The surface this binder covers on coenzyme PQQ synthesis protein D (PqqD) from Victivallales runs across several strands and onto the neighbouring helices. It offers aromatic and aliphatic side chains for packing, exposed backbone for hydrogen bonds, and charged groups for salt bridges.

Target sequence: MKVNPEIILREEFDGSAFLFNPDDGQIFGLNPTAKFIWKSLARDETPEQILAGLAEHSASPLPPEAEKDLNDFLLQLQDKGYLSRN

The 64-residue minibinder meets it with two helices and the long loop between them.

Starting sequence: MTPEERRIRRRMDEVLDQILAPVRGEFREKRRRSGGPIGPVPIPFPAESPGLLEEYQRLLARLR

All structures and binding changes here are computed, with nothing measured experimentally. Each mutant is made from, and compared with, the reference: the best design so far, initially the starting sequence.

Q: Binder loop residue V41 shares a backbone hydrogen bond with target G29. What does V41I do?

A: Predicted binding is improved, and this mutant becomes the reference. I41 keeps the hydrogen bond, while binder F27 gains contact with target S16 and binder I43 loses target F18. The larger side chain may help seat the loop, though its own contacts show no clear cause.

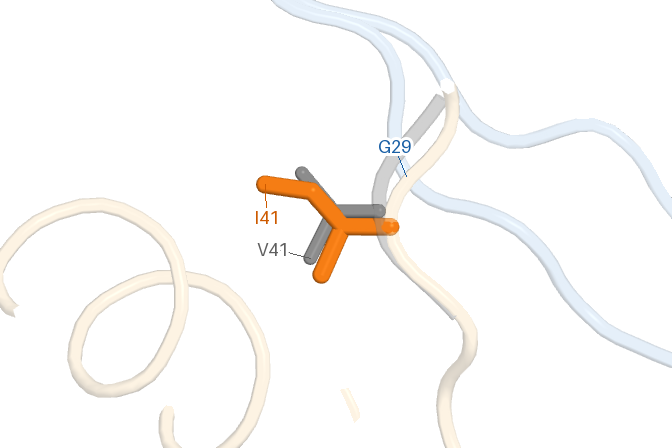
V41I beside target G29, with the old side chain gray, the new one orange and target residues blue. These views use one predicted model apiece and draw its polar contacts as dashes; the description keeps to bonds found in a majority of the models.

Q: Binder I38, also in the loop, rests on target helix residues T33, D69 and F73. How does I38P fare?

A: Predicted binding is essentially unchanged, so I38 stays. Proline touches target T33, A34 and I37, perhaps trading one patch of packing for a comparable one.

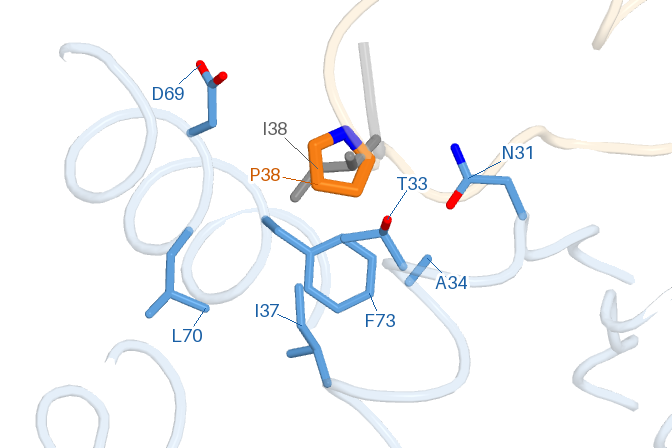
I38P among target T33, A34, I37, D69 and F73.

Q: In the binder's first helix, D13 only grazes target R10. What happens with D13A?

A: The substitution leaves predicted binding about the same and is not kept. Alanine is just as marginal a contact, suggesting that the negative charge here contributes little.

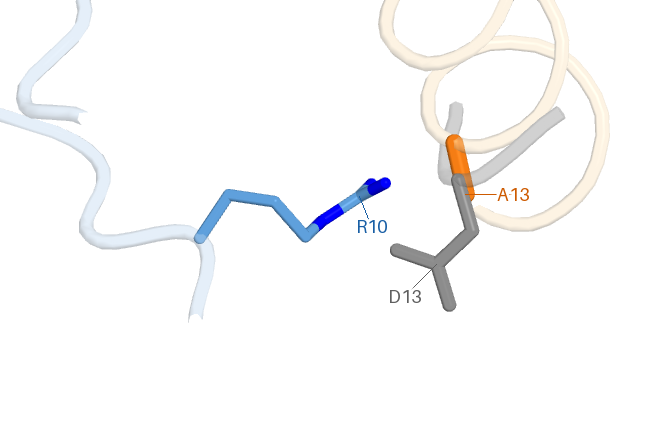
D13A near target R10.

Q: Binder L20, in the same helix, lies against target strand residues R10, F18 and I27. What follows from L20W?

A: Predicted binding is reduced, and leucine stays. Tryptophan keeps target R10 and F18 but exchanges I27 for F20. Its broad, rigid ring probably fits this spot less well.

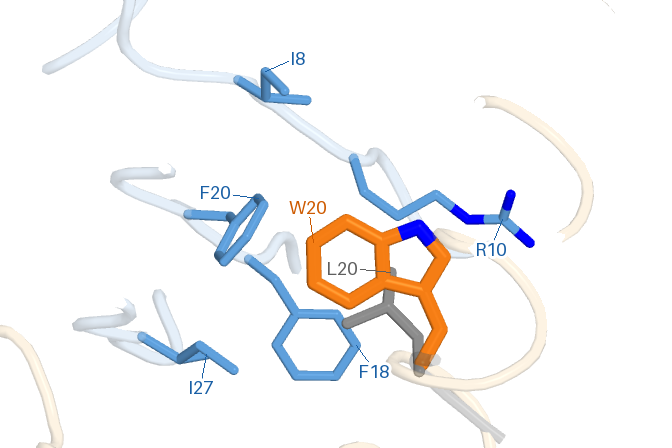
L20W with target R10, F18, F20 and I27.

Q: Binder D13 still sits at the fringe of target R10. What about D13N?

A: There is no real change in predicted binding, and the reference stands. Asparagine, similar in shape but neutral, also just brushes target R10. Together with alanine, it points to a tolerant position.

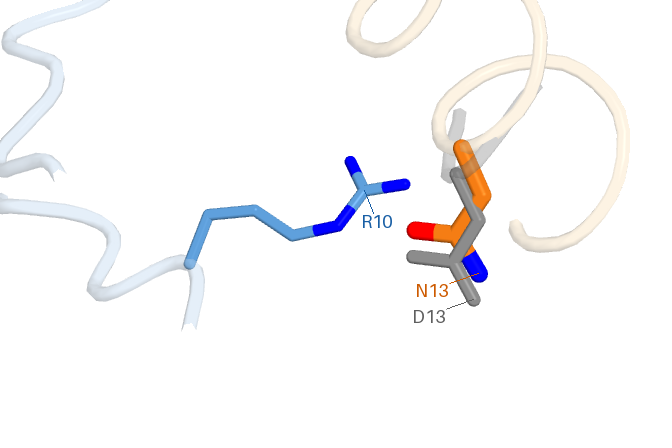
D13N near target R10.

Q: L20N puts a polar amide where the binder's leucine meets target R10, F18 and I27. What is the effect?

A: This mutant has reduced predicted binding and is set aside. N20 retains only target F18, although binder D13 gains a salt bridge to target R10. Lost hydrophobic packing is the likely cost.

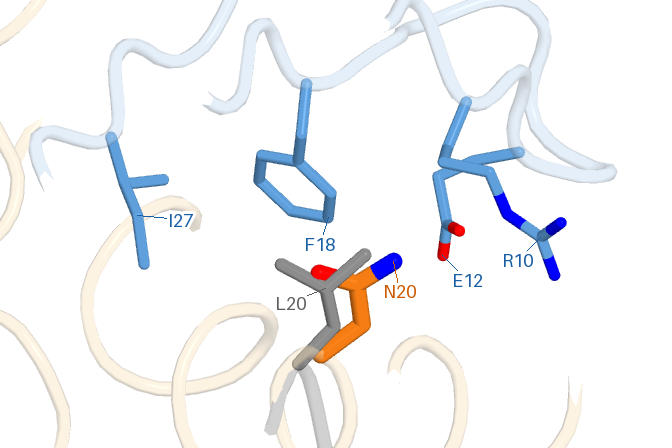
L20N with target R10, E12, F18 and I27.

Q: Binder loop residue I43 touches target I27, and their backbones are hydrogen bonded. How does I43L compare?

A: Predicted binding is effectively unchanged, so I43 remains. Leucine preserves both interactions and reaches target F18, while binder R24 stops packing against target E12. Either isomer seems to suit this nonpolar surface.

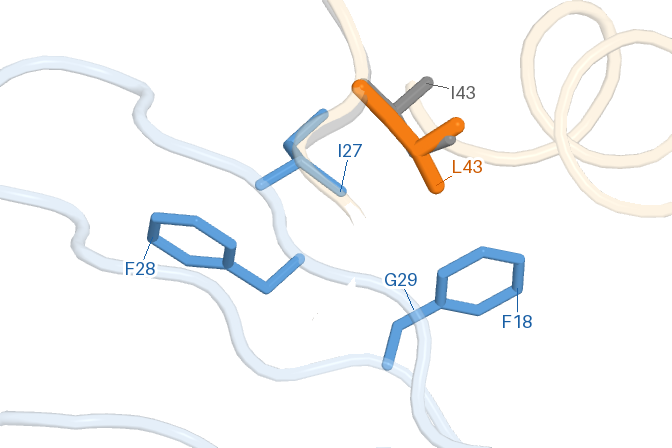
I43L beside target F18 and I27.

Q: Binder P40, in the loop, sits against target strand residue F28 and helix residues F73 and Q76. What does P40L do?

A: It improves predicted binding and joins V41I in the reference. Leucine keeps those partners and extends to target L77 and K80, probably filling the space between strand and helix more fully. Elsewhere, binder D13 gains a salt bridge and a hydrogen bond to target R10.

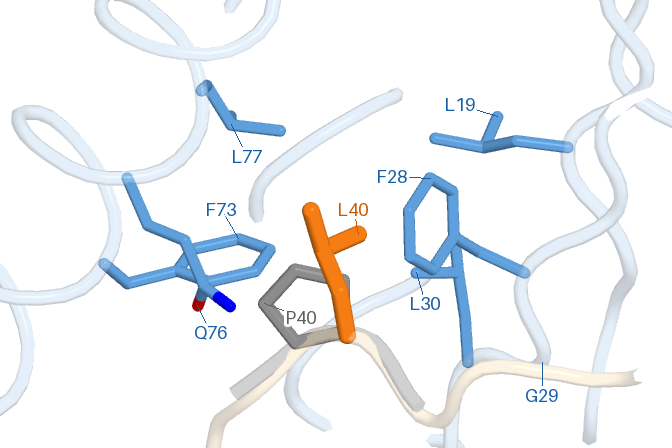
P40L among target F28, F73, Q76 and L77.

Q: With L40 in place, binder I43 still meets target I27 through packing and a backbone hydrogen bond. What does I43L do here?

A: Predicted binding is again about the same, and the substitution is dropped. As before, leucine adds target F18 while binder R24 loses packing on target E12, shifts that may cancel.

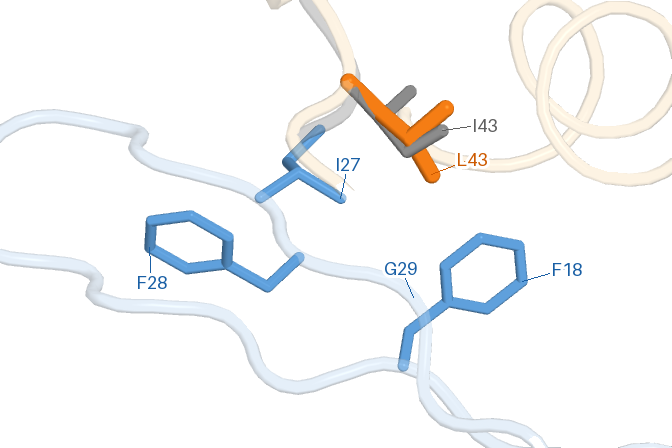
I43L with target F18, I27, F28 and G29.

Q: Binder I41 now lies against target G29 as well as bonding to its backbone. What happens with I41V?

A: The return to valine reduces predicted binding, so I41 is retained. Valine makes the same contacts, which leaves the cause unclear, but isoleucine is now favored with either proline or leucine at binder position 40.

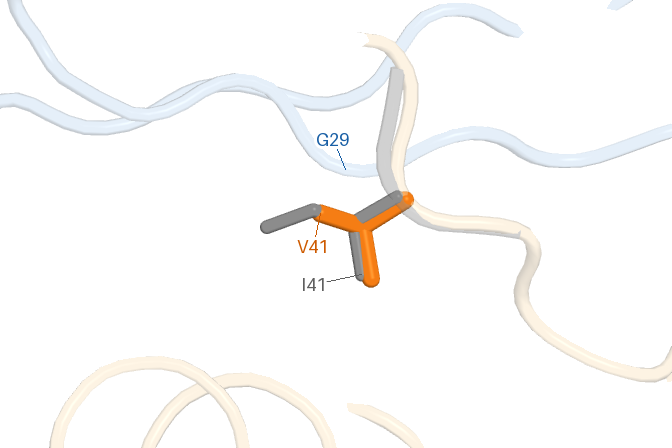
I41V beside target G29.

Q: From the first helix, binder F27 spreads over target S16, F18, G29 and L30. How does F27I fare?

A: Predicted binding is reduced, and F27 stays. Isoleucine holds target F18 and G29 but loses S16 and L30. A flat aromatic ring likely covers these strands better than a shorter, branched side chain.

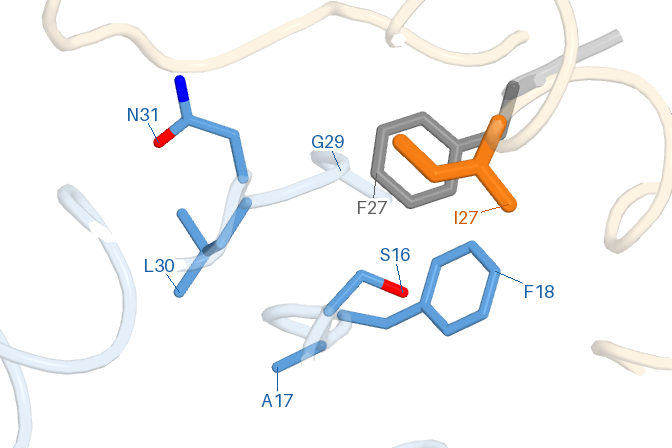
F27I over target S16, F18, G29 and L30.

Q: I41F places a ring where the binder's isoleucine touches and hydrogen bonds to target G29. What results?

A: Predicted binding holds roughly level, and the reference keeps I41. Phenylalanine maintains both interactions, and binder G39 gains backbone hydrogen bonding to target N31, while binder I38 loses target T33. The position may simply prefer a hydrophobic residue larger than valine.

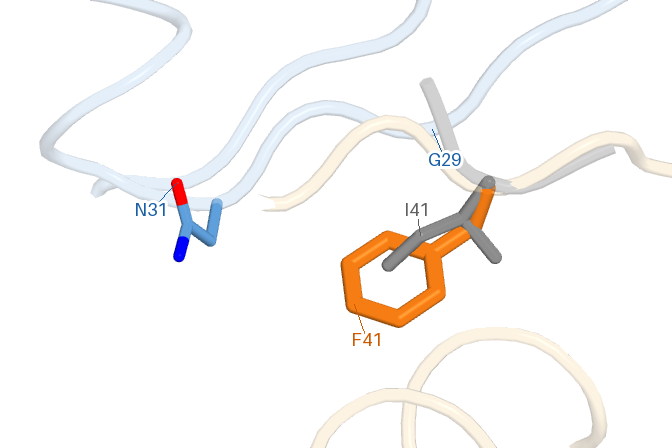
I41F near target G29 and N31.

Q: Binder L20 still contacts target R10, F18 and I27. What does L20W do now that the reference carries L40?

A: Predicted binding is greatly reduced, so L20 remains. Tryptophan again swaps target I27 for F20, and this time binder D13 and L16 lose their interactions with target R10. The bulk appears to disturb how the helix sits.

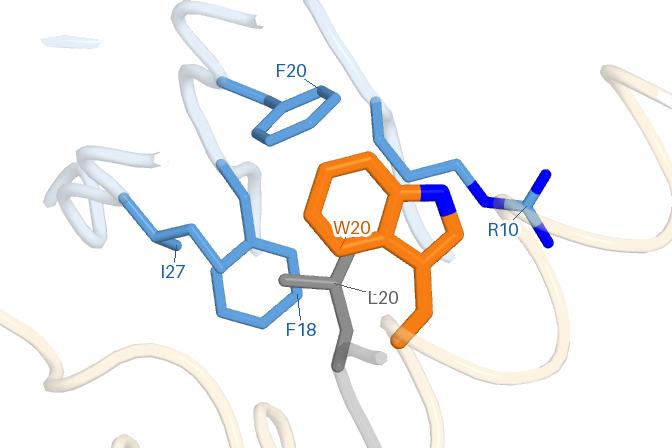
L20W among target R10, F18, F20 and I27.

Q: Binder R24, in the first helix, leans on target E12 and F18 and forms a salt bridge with E12, close to the positive target R10. What comes of R24V?

A: The result is reduced predicted binding, and arginine is kept. Valine touches only target F18, and the salt bridge to target D14 passes from binder R31 to R28. Pairing with target E12 probably outweighs any repulsion from R10.

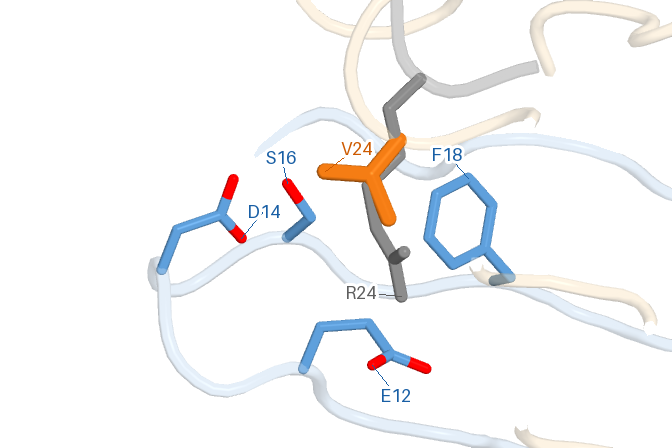
R24V with target E12, D14, S16 and F18.

Q: Binder P50, in the second helix, has no consistent contact with the target. What does P50T do?

A: Predicted binding is improved, and T50 is carried into the reference. Threonine has no consistent target contact either, but binder R31 gains a hydrogen bond to target S16 and binder F45 reaches target I27, while binder L40 loses target K80. The effect is presumably indirect, perhaps from relaxing proline's constraint on the backbone.

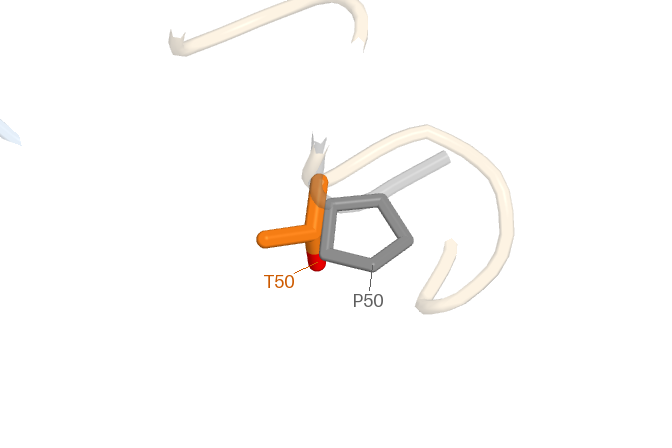
P50T, with no target residue near enough to draw.

Q: In this reference, binder I43 keeps its packing and backbone bond with target I27. How does I43L fare alongside T50?

A: Once more predicted binding is practically unchanged, and isoleucine stays. Leucine adds target F18, possibly offset by lost packing of binder R24 on target E12 and binder F45 on target I27.

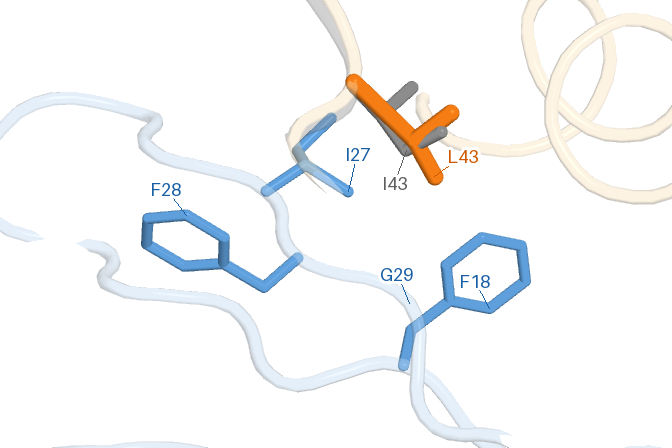
I43L next to target F18 and I27.

Q: I43S puts a small polar residue at that same binder contact with target I27. What happens?

A: Predicted binding is sharply reduced, and the mutant is discarded. Serine keeps the backbone bond and still touches target I27, but binder F45 loses I27 and binder R31 loses its hydrogen bond to target S16. Since leucine is tolerated, hydrophobic bulk seems to be what matters.

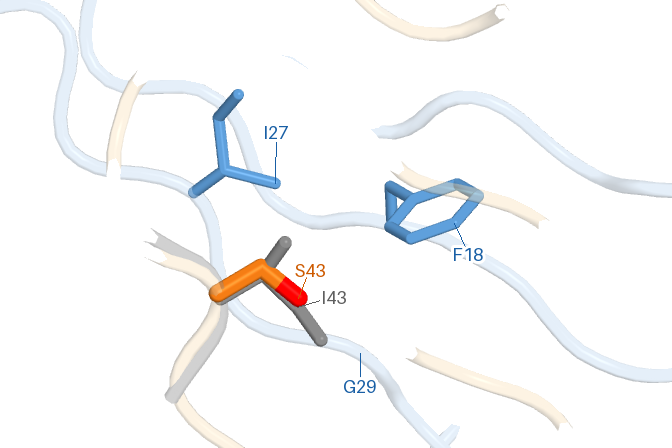
I43S with target F18, I27 and G29.

Q: Binder loop residue G36 makes only glancing contact with target N31. What is the effect of G36R?

A: Predicted binding stays much the same, so glycine remains. Arginine also merely skims target N31, and binder R31 loses its hydrogen bond to target S16 and its packing on N31. The added charge apparently finds no useful partner.

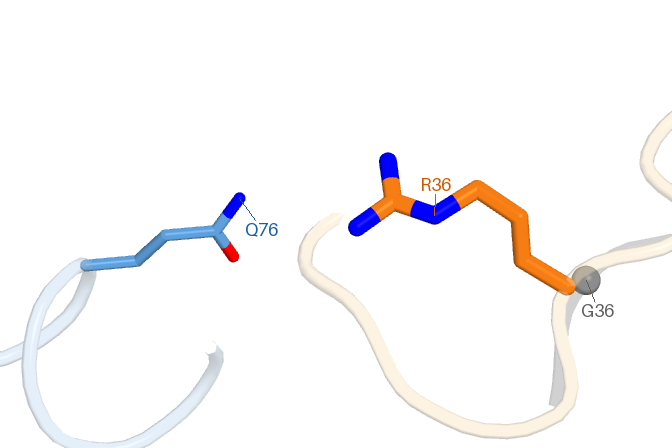
G36R with target Q76.

The best design overall carries P40L, V41I and P50T, and its predicted binding is greatly improved over the start, with a confidently modelled interface.

Final sequence: MTPEERRIRRRMDEVLDQILAPVRGEFREKRRRSGGPIGLIPIPFPAESTGLLEEYQRLLARLR

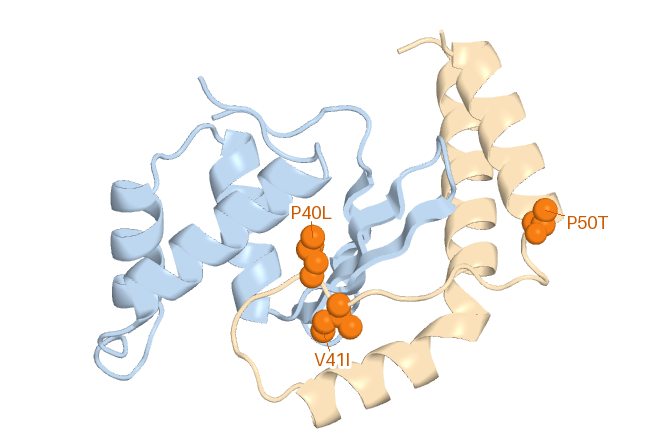
The final complex, with the target pale blue, the binder pale orange and the side chains that differ from the start as orange spheres.

Against this target, the predictions favor a binder loop that pairs its backbone with target I27 and G29 and supports that pairing with hydrophobic side chains. That means leucine at binder position 40, between target F28 and the helix bearing F73 and L77, isoleucine or phenylalanine at binder 41, and isoleucine or leucine at binder 43.

On the binder's first helix, they favor leucine at 20 and an aromatic ring at 27, both against target F18, and arginine at 24 to pair with target E12. Binder D17 and R31 form modelled salt bridges with target R10 and D14, and binder L53, Y56 and L60 gather around target P22, though no mutant tests these positions. Away from the interface, threonine is preferred to proline at binder 50.

Binder positions 13, 36 and 38 accept the substitutions tried without predicted gain. The predictions argue against tryptophan or asparagine at 20, valine at 24 or 41, isoleucine at 27, proline at 40 and serine at 43, with the largest losses coming from excess bulk at 20 and a small polar side chain at 43.